# Shaping an antibody Fv against a Streptomyces DUF952 protein

The target, a DUF952 domain-containing protein: MIFHVVPLDDWLLAPDRPYSPRVLAEDGFIPCTADEQHALAVADTRFRAAVGPVMALMIDEQRLDARVRWEPAPLIYGRVNRSAVAGMLEVRRDAEGRALALALWS

The starting Fv: VH: EVQLLESGPELVRLGASVKVSCKASGYTFTFVLMYWVKQSHGKSLEWIGYILTYNDRTSYNQKFKGKATLTVDKSSSTAFMHLNSLTSEDSAVYYCARGSNELIIALIFEYWGQGTSVTVSS VL: DIVMTQAAPSVPVTPGESVSISCRSSKSLHEEDEPDQLYWFLQRPGQSPQLLIYRASDRYSGVPDRFSGSGSGTAFTLRISKVEAEDVGVYYCMQNHESPFTFGGGTKLDVK

In silico complex, binder last:
């Protein structure tokens, strides 16, 4: 299981297509984390100013169509087929946007 | 279990409007892609568009822009399709449909309503 | 718009036999490192369509093994082995490779 932090609105931007974030076009890969702790850290450092829900996608590498490389963090070299997402966690944030915890979305 | 219940048959006059409803049950309506599909008598299926219930974002088949308007009422868990300026070519069965997962949206057209027959009379 | 063509409007079949239904697209549905976005639906008489196959070859949950999808690019096939009386209806292919989503004209399976 690998994790990708994304604002919910960005995940839902083209919901009828494989997920293709701007970073894929710019950098050639989608950065992920190996665990929830590092996902929480990414949310805290890079998504403090995000408006609306911020999610950590739980991605099953075995269900991905795209290749994953570990360098040393996991990087997805292609679009994410939405069927590869096994679940989502909400980043609970305080009033300043600090990432406090990952919780099941309900 | 996911269920989509559409409104009953409509007989409407040329040039009038009609509003078809699709009531969803068996899950939370917050993060749903609702699709609409037209089937003319004895003909194939045509995709009309979808609406995302989270933020009311729509996407339309260009053929139906100006003809169809998609809306949702979250409080009643109901999606709506409004057809305006009806002609005989609008006579068809109209289906609502949705995918499998609220947020993941891995499949489209997994669940279908029973269809609503719209007949445009002169 | 991508035109989806099902050349056979109907196919007669005897229960227990196998049948193949063809679908062609006016454009390749292939993208690098992705499955072809090709769906198959069955519409039984008087019913709504139901999903059989997605991503060209993946069976939807609960669909019997006798249904299989194959093909890539511009040519796709739905195979039904050991056809049963309940398999009667119209079979549609559909692409969601690009907007608008488009359906084939349908192929009626006439079970004798």
């Amino acid at each position: 299981m690998i994790f990708h932090v994304v604002p919910l609105d960005d995940w839902l931007l083209a919901p009828d297509r494989p997920y293709s974030p701007r970073v894929l076009a710019e950098d050639g890969f989608i950065p992920c984390t190996a665990d929830e702790q590092h996902a929480l850290a990414v949310a805290d450092t890079r998504f403090r100013a995000a408006v609306g829900p911020v999610m950590a996608l739980m991605i099953d590498e075995q269900r991905l169509d795209a290749r994953v490389r570990w360098e040393p963090a996991p990087l997805i070299y292609g679009r994410v087929n939405r069927s590869a997402v096994a679940g989502m966690l909400e980043v609970r944030r305080d009033a300043e946007g600090r990432a406090l915890a990952l919780a099941l979305w309900s | 279990e996911v269920q989509l219940l559409e409104s009953g048959p409509e007989l409407v006059r040329l040039g009038a409007s009609v509003k078809v409803s699709c009531k969803a049950s068996g899950y939370t309506f917050t993060f749903v892609l609702m699709y609409w599909v037209k089937q003319s008598h004895g003909k194939s299926l045509e995709w009309i568009g979808y609406i995302l219930t989270y933020n009311d974002r729509t996407s339309y088949n260009q053929k139906f822009k100006g003809k169809a308007t998609l809306t949702v009422d979250k409080s009643s868990s109901t999606a709506f399709m409004h057809l305006n300026s009806l002609t005989s070519e609008d006579s068809a069965v109209y289906y609502c449909a949705r995918g499998s997962n609220e947020l993941i949206i891995a499949l489209i057209f997994e669940y279908w309503g029973q269809g609503t027959s719209v007949t445009v009379s002169s | 718009d991508i035109v989806m063509t099902q050349a056979a409007p109907s196919v007669p079949v005897t229960p227990g036999e196998s049948v193949s239904i063809s679908c062609r697209s006016s454009k390749s549905l292939h993208e690098e490192d992705e499955p072809d976005q090709l769906y198959w639906f069955l519409q039984r008489p008087g019913q709504s369509p139901q999903l059989l196959i997605y991503r060209a070859s993946d069976r939807y949950s609960g669909v019997p093994d006798r249904f299989s999808g194959s093909g890539s690019g511009t040519a796709f096939t739905l195979r039904i082995s050991k056809v049963e009386a309940e398999d009667v209806g119209v079979y549609y292919c559909m692409q969601n490779h690009e907007s608008p989503f488009t359906f084939g004209g349908g192929t009626k399976l006439d079970v004798k």

The target site combines helical residues such as Leu8, Asp9 and Leu12, a strand bearing Met88, and loops carrying Pro15 to Pro18, Asp65, Arg79 and Trp105. Binder residues are marked VH or VL; unmarked residues are the target's. Numbering is sequential along each chain. All structures and binding outcomes here are computed, not measured.

## Variant 1

The starting Fv, our first working design, has no reliable docking position. Would you expect VH Tyr54 to Lys with VH Leu103 to Phe to destabilise the complex?

Prediction: Yes, it is likely destabilised. The variant also docks uncertainly, so contacts cannot explain why.

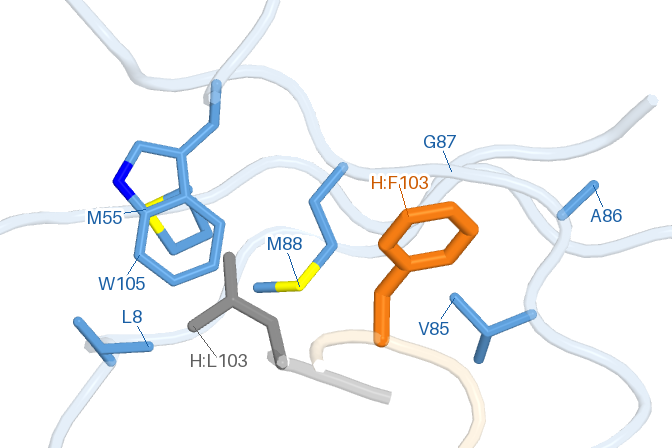
VH Leu103 (gray) to Phe (orange), with target residues including Leu8, Met88 and Trp105 in blue. Only one of the repeated predictions is pictured each time, with dashes for its possible hydrogen bonds; a bond that most other predictions lack is treated as absent in the text.

## Variant 2

Still without contacts to consult, take VH Ile105 to Gln, VL Asp33 to Gly and VL Pro35 to Lys. How does this stack up against the working design?

Prediction: Ahead on modelled binding, so all three carry forward. A defined complex appears: VH Gln105 rests on Pro15, while VL Gly33 and VL Lys35 graze Asp65. No single mutation can claim the credit.

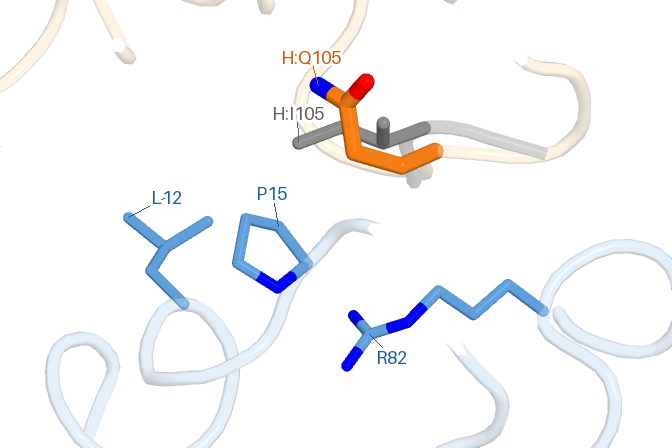
VH Ile105 to Gln, with Leu12, Pro15 and Arg82.

## Variant 3

Suppose we swap in VH Leu33 to Ala and VH Leu103 to Val. The first leucine touches Pro15 and Asp16; the second touches Leu8 and Met88, its backbone hydrogen-bonding to Trp11. An upgrade?

Prediction: No, a large computed downgrade. Docking becomes uncertain, perhaps because shorter side chains leave hydrophobic gaps.

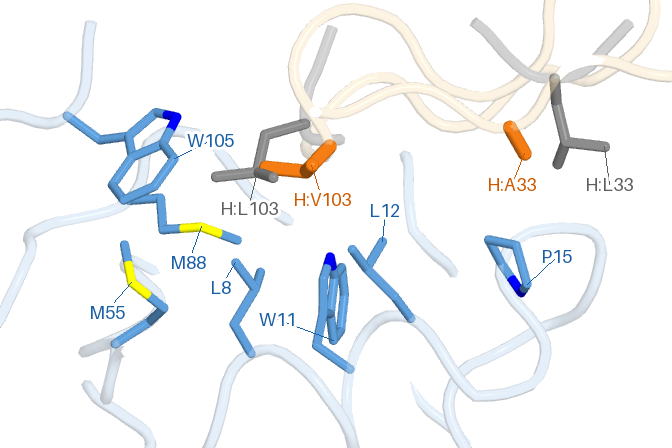
VH Leu33 to Ala and VH Leu103 to Val, with Leu8, Pro15 and Met88.

## Variant 4

You are deciding whether to order VH Leu33 to Lys, replacing only the leucine against Pro15 and Asp16. Does it bind better or worse?

Prediction: Far worse in the model, with no dependable pose. Despite the nearby acid, this position probably needs compact, nonpolar packing against the proline.

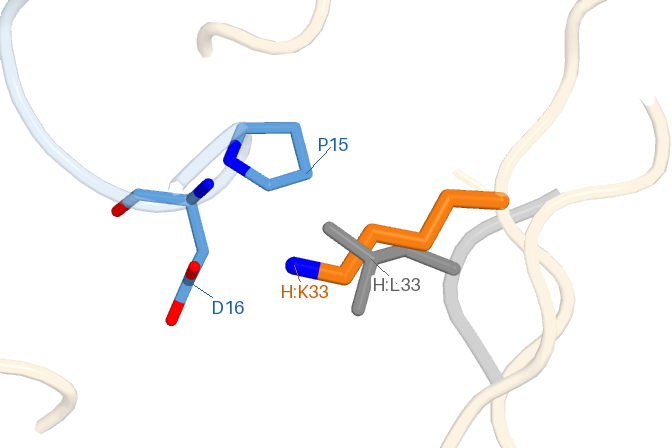
VH Leu33 to Lys, with Pro15 and Asp16.

## Variant 5

True or false: VH Asn55 to Arg, at a CDR-H2 position lacking consistent target contact, would boost affinity.

Prediction: True, predicted affinity rises, and the mutation stays. The longer, positive side chain forms a salt bridge with Asp9, the likely reason. Neighbouring VH Tyr54 also gains a hydrogen bond to Asp9.

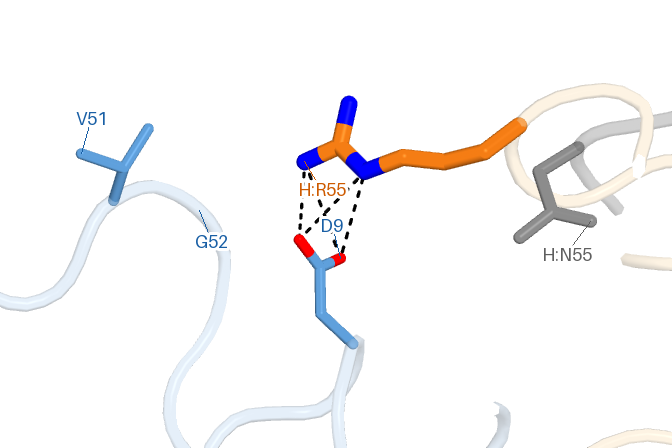
VH Asn55 to Arg, with Asp9, Val51 and Gly52.

## Variant 6

Consider VH Glu102 to Asp, VH Leu103 to His and VL Gly33 to Ser. The glutamate brushes Leu12, the leucine meets Met88 and Trp105, and the glycine skims Asp65 and Ala66. Is affinity lost?

Prediction: Yes, computed affinity falls. VH His103 keeps Trp105 but loses Met88, and VH Asp102 makes no lasting contact. A polar ring may suit this greasy patch poorly, though its effect is not isolated.

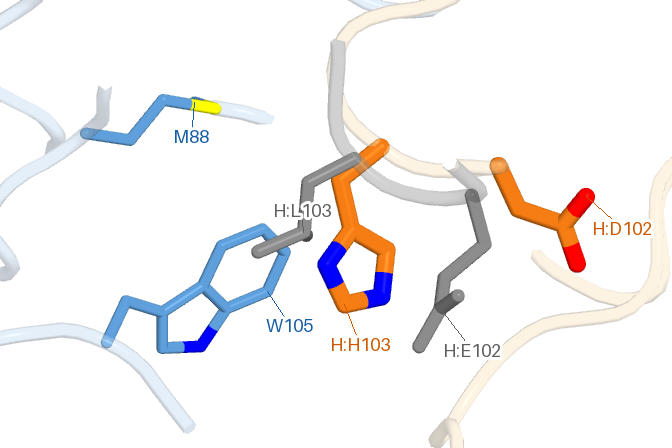
VH Leu103 to His and VH Glu102 to Asp, with Met88 and Trp105.

## Variant 7

Would you expect VH Leu103 to Met, against Met88 and Trp105, and VL Gly33 back to Asp, beside Asp65 and Ala66, to destabilise the complex?

Prediction: No, it is likely stabilised, and both are kept. Flexible VH Met103 adds contact with Leu8, while VL Asp33 forms a salt bridge with Arg79 and hydrogen-bonds to its backbone. Either could drive the gain.

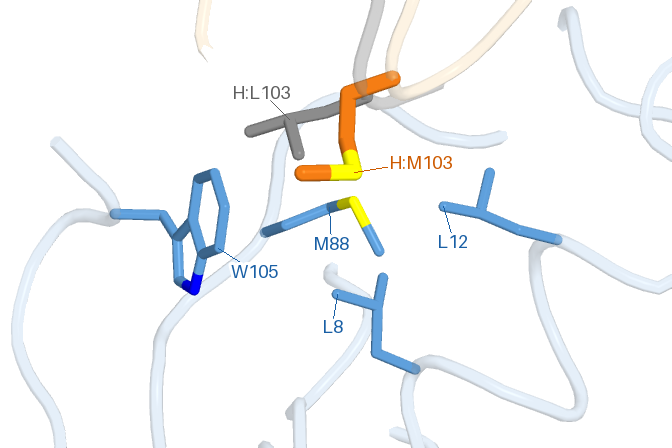
VH Leu103 to Met, with Leu8, Leu12, Met88 and Trp105.

## Variant 8

Take VH Phe31 to Tyr, VL Glu34 to Phe and VL His97 to Leu. The original phenylalanine touches Leu8, Leu12 and Trp105; the glutamate touches Pro18 and pairs with Arg79; the histidine's backbone bonds to Arg17. How does the variant compare?

Prediction: Ahead on modelled binding, becoming the working design. VL Phe34 lies against Pro18 and Asn81, VH Tyr31 gives up Leu12, and VL Leu97 preserves the backbone bond. Aromatic packing may repay the lost salt bridge, but the three effects are inseparable.

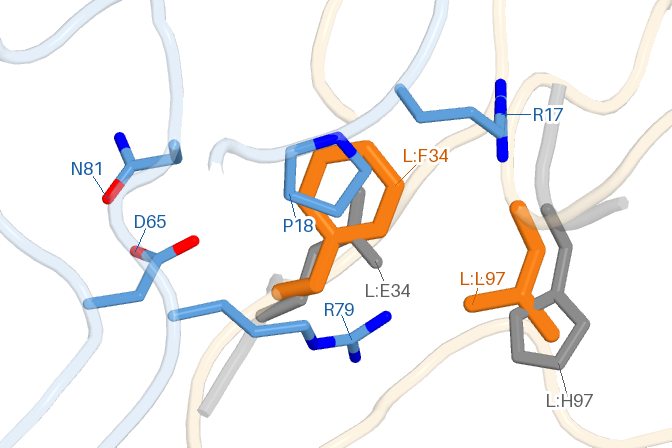
VL Glu34 to Phe and VL His97 to Leu, with Arg17, Pro18, Arg79 and Asn81.

## Variant 9

Suppose we make VH Tyr31 to Phe and VH Arg57 to Lys. The tyrosine contacts Leu8 and Trp105; the arginine hydrogen-bonds to the backbones of Asp9 and Leu12. An upgrade?

Prediction: No, more of a wash in the model, so neither is adopted. VH Phe31 loses Trp105, while VH Lys57 bonds to Leu13's backbone and reaches Pro15, plausibly an even trade.

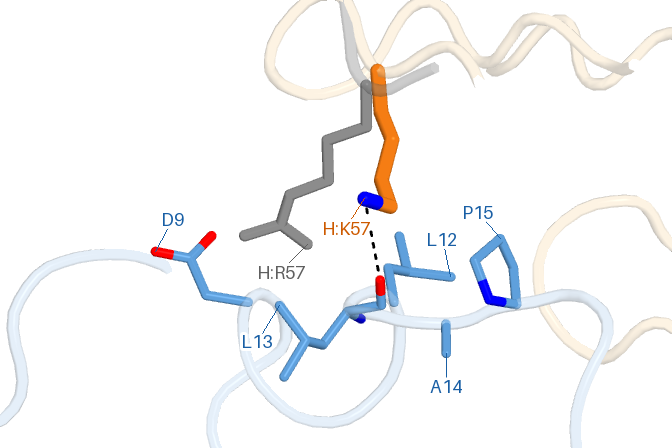
VH Arg57 to Lys, with Asp9, Leu12, Leu13 and Pro15.

## Variant 10

You could order VL Asp33 to Pro with VL Asn96 to Gln. The aspartate pairs with Arg79, and the asparagine hydrogen-bonds to Arg17. Better binding or worse?

Prediction: Expected binding drops sharply. VL Pro33 touches Asp65 and Ala66, and VL Gln96 bonds to Asp16's backbone. Losing both original arginine interactions probably hurts, although nearby VL glutamates pick up new ones.

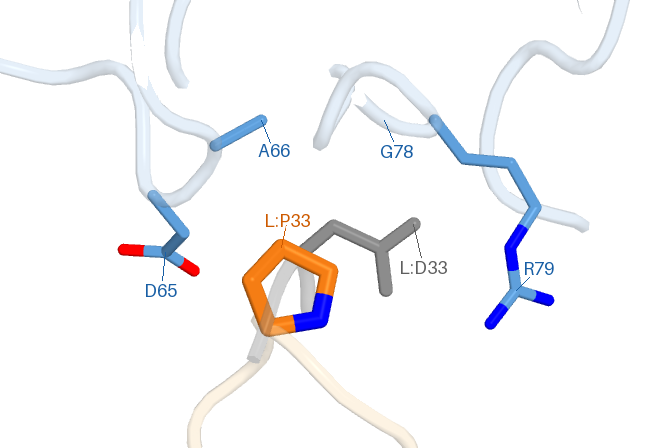
VL Asp33 to Pro, with Asp65, Ala66 and Arg79.

## Variant 11

Consider VH Glu102 to Val, VH Gln105 to Gly and VL Phe101 to Asn. The glutamate has no regular partner, the glutamine grazes Pro15 and Arg82, and the phenylalanine rests on Asp16. True or false: affinity rises.

Prediction: False, predicted affinity falls. VH Val102 reaches Leu12 and Pro15, and VL Asn101 bonds to Arg17, but lost aromatic packing on Asp16 or a looser CDR-H3 may outweigh these additions.

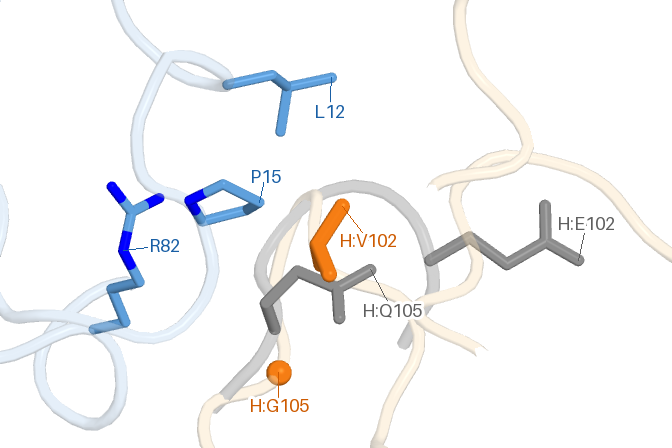
VH Glu102 to Val and VH Gln105 to Gly, with Leu12, Pro15 and Arg82.

## Variant 12

Take VH Arg55 to His, VL Phe34 to Tyr and VL Leu97 to Tyr. The old residues' partners include Asp9, Pro18 and Arg17, respectively. Does affinity suffer?

Prediction: Yes, computed affinity declines. Both tyrosines retain their predecessors' contacts, whereas VH His55 exchanges the Asp9 salt bridge for a hydrogen bond, a plausible culprit.

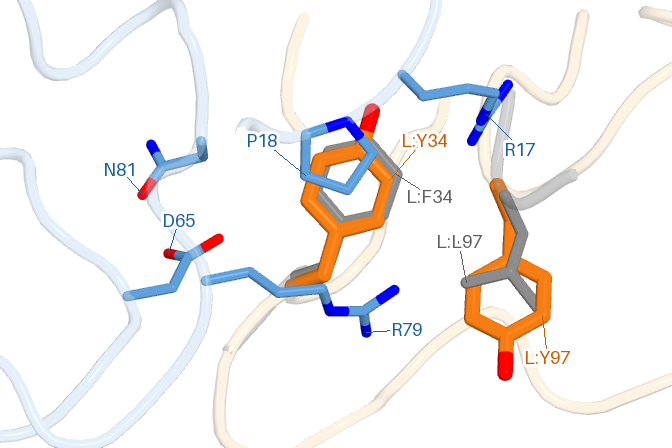
VL Phe34 to Tyr and VL Leu97 to Tyr, with Arg17, Pro18 and Asn81.

## Variant 13

Would you expect VH Tyr31 to Asn and VH Leu33 to Tyr to destabilise the complex? The existing tyrosine covers Leu8 and Trp105, and the leucine touches Pro15.

Prediction: Yes, likely severely, and no reliable pose remains. Removing one ring may uncover hydrophobic surface, while adding the other may crowd Pro15.

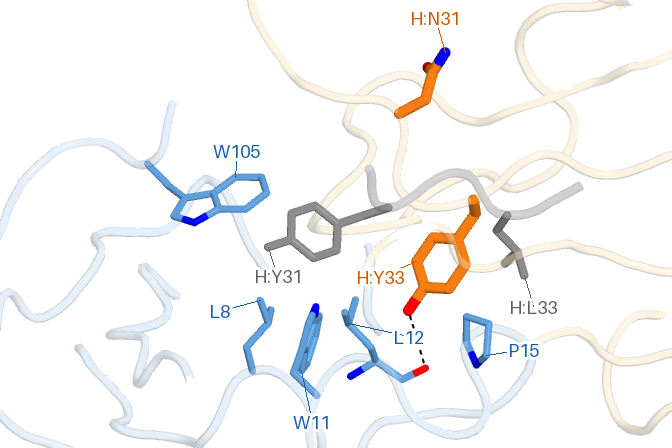
VH Tyr31 to Asn and VH Leu33 to Tyr, with Leu8, Pro15 and Trp105.

## Variant 14

VL Tyr60 to Lys alters a CDR-L2 residue without persistent target contact. Where does it stand against the working design?

Prediction: Far behind on modelled binding. The lysine finds no partner either. VL Phe34 shifts from Asn81 toward Asp65 and Arg79, but the contacts do not explain so large a loss.

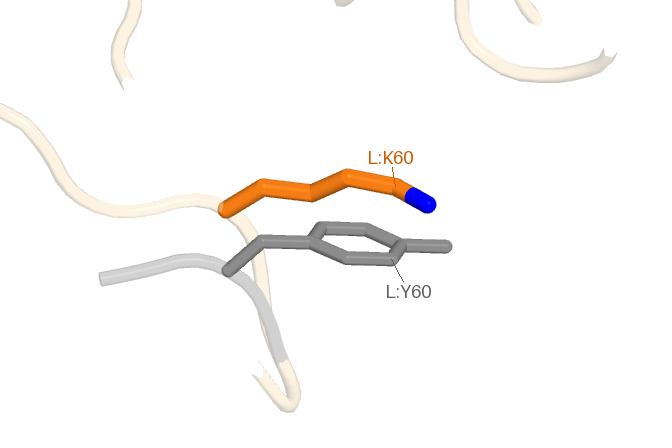
VL Tyr60 to Lys, with no target residue near enough to draw.

## Variant 15

Suppose we combine VH Tyr54 to Arg, VH Ile104 to Val and VL Phe34 to Asp. The tyrosine meets Leu8, Asp9 and Leu12; the isoleucine, Val85 and Met88; the phenylalanine, Pro18 and Asn81. An upgrade?

Prediction: No, a steep predicted downgrade. Docking turns unreliable, possibly because nonpolar packing is reduced in several places at once.

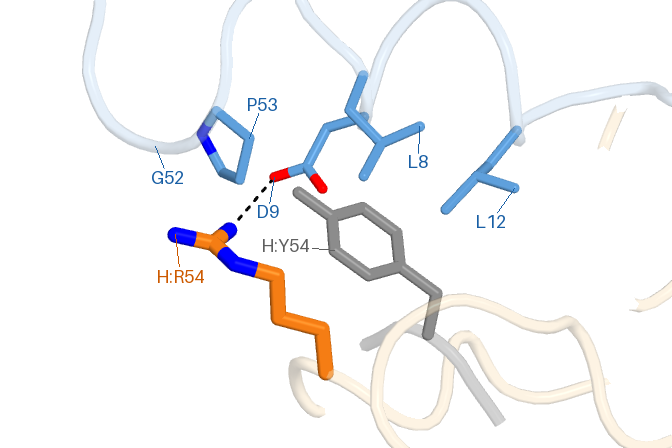
VH Tyr54 to Arg, with Leu8, Asp9 and Leu12.

## Variant 16

You might order VL Gln37 to Arg, replacing a glutamine that makes no sustained target contact. Better or worse?

Prediction: Much worse in computed binding, with no trustworthy pose. A bulky, charged residue might disturb CDR-L1, though no contacts establish this.

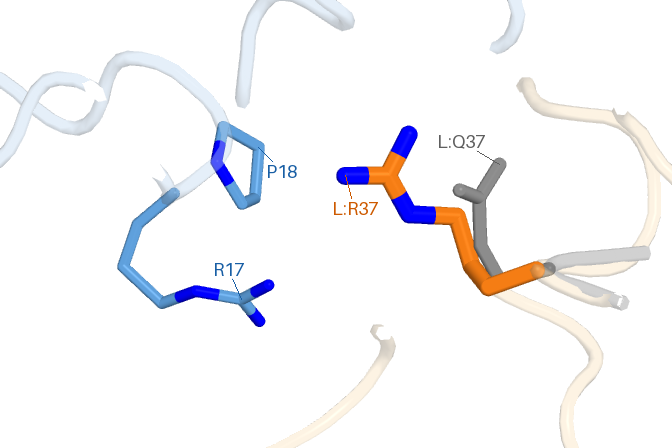
VL Gln37 to Arg, overlaid on the earlier design's pose, with Arg17 and Pro18.

## Variant 17

True or false: combining VL Gln37 to Arg with VL Ala56 to Val, both at positions without stable target contact, boosts affinity.

Prediction: False, predicted affinity falls far below the working design's. Neither new residue engages the target, and VL Phe34 loses Asn81, suggesting an indirect effect on loop shape.

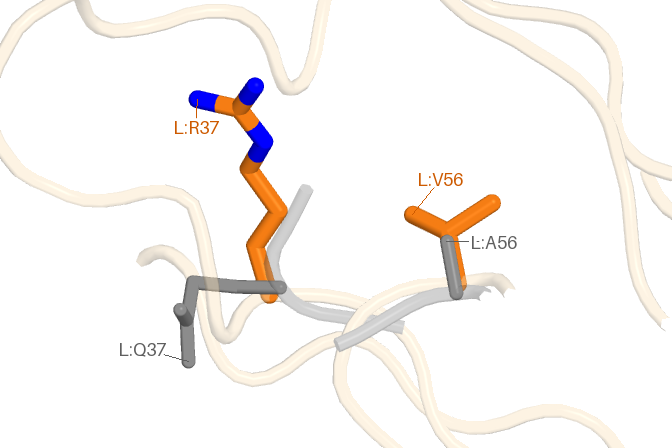
VL Gln37 to Arg and VL Ala56 to Val, with no target residue within drawing range.

## Variant 18

VH Gln105 to Gly, on its own, replaces a residue that only brushes Pro15 and Arg82. Is affinity lost?

Prediction: Yes, modelled affinity drops steeply. Those light contacts persist, but VH Met103 loses its backbone bond to Trp11, so glycine may loosen CDR-H3. The milder loss in variant 11 suggests its other mutations partly compensate.

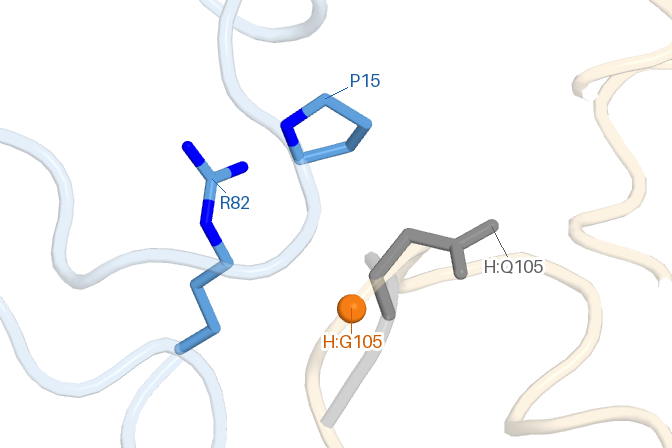
VH Gln105 to Gly, with Pro15 and Arg82.

## What this target wants

The best design is variant 8, predicted to bind far better than the start. It carries Phe31 to Tyr, Asn55 to Arg, Leu103 to Met and Ile105 to Gln in VH, and Glu34 to Phe, Pro35 to Lys and His97 to Leu in VL.

Its sequence: VH: EVQLLESGPELVRLGASVKVSCKASGYTFTYVLMYWVKQSHGKSLEWIGYILTYRDRTSYNQKFKGKATLTVDKSSSTAFMHLNSLTSEDSAVYYCARGSNEMIQALIFEYWGQGTSVTVSS VL: DIVMTQAAPSVPVTPGESVSISCRSSKSLHEEDFKDQLYWFLQRPGQSPQLLIYRASDRYSGVPDRFSGSGSGTAFTLRISKVEAEDVGVYYCMQNLESPFTFGGGTKLDVK

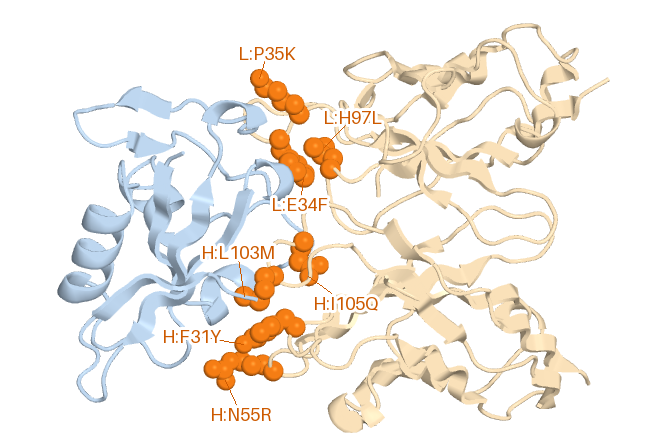
The final complex, with the target pale blue, the binder pale orange and side chains differing from the start as orange spheres.

The predictions favor a hydrophobic centre: aromatic rings at VH 31 and VH 54 over Leu8, leucine at VH 33 against Pro15, and VH Met103 and VH Ile104 on Met88. Around it they favor complementary charges, with VH Arg55 facing Asp9 and VL Asp33 facing Arg79. VL Phe34 covers Pro18 and VL Asn96 hydrogen-bonds to Arg17. Salt bridges from VL Glu31 to Arg79 and VL Arg55 to Asp65 also appear, though no mutation tests them.

The predictions disfavor lysine at VH 33, glycine at VH 105, and combinations that shrink the hydrophobic side chains or make them polar. They also favor preserving VL Gln37 and VL Tyr60, because a residue without a steady target contact is not necessarily free to change.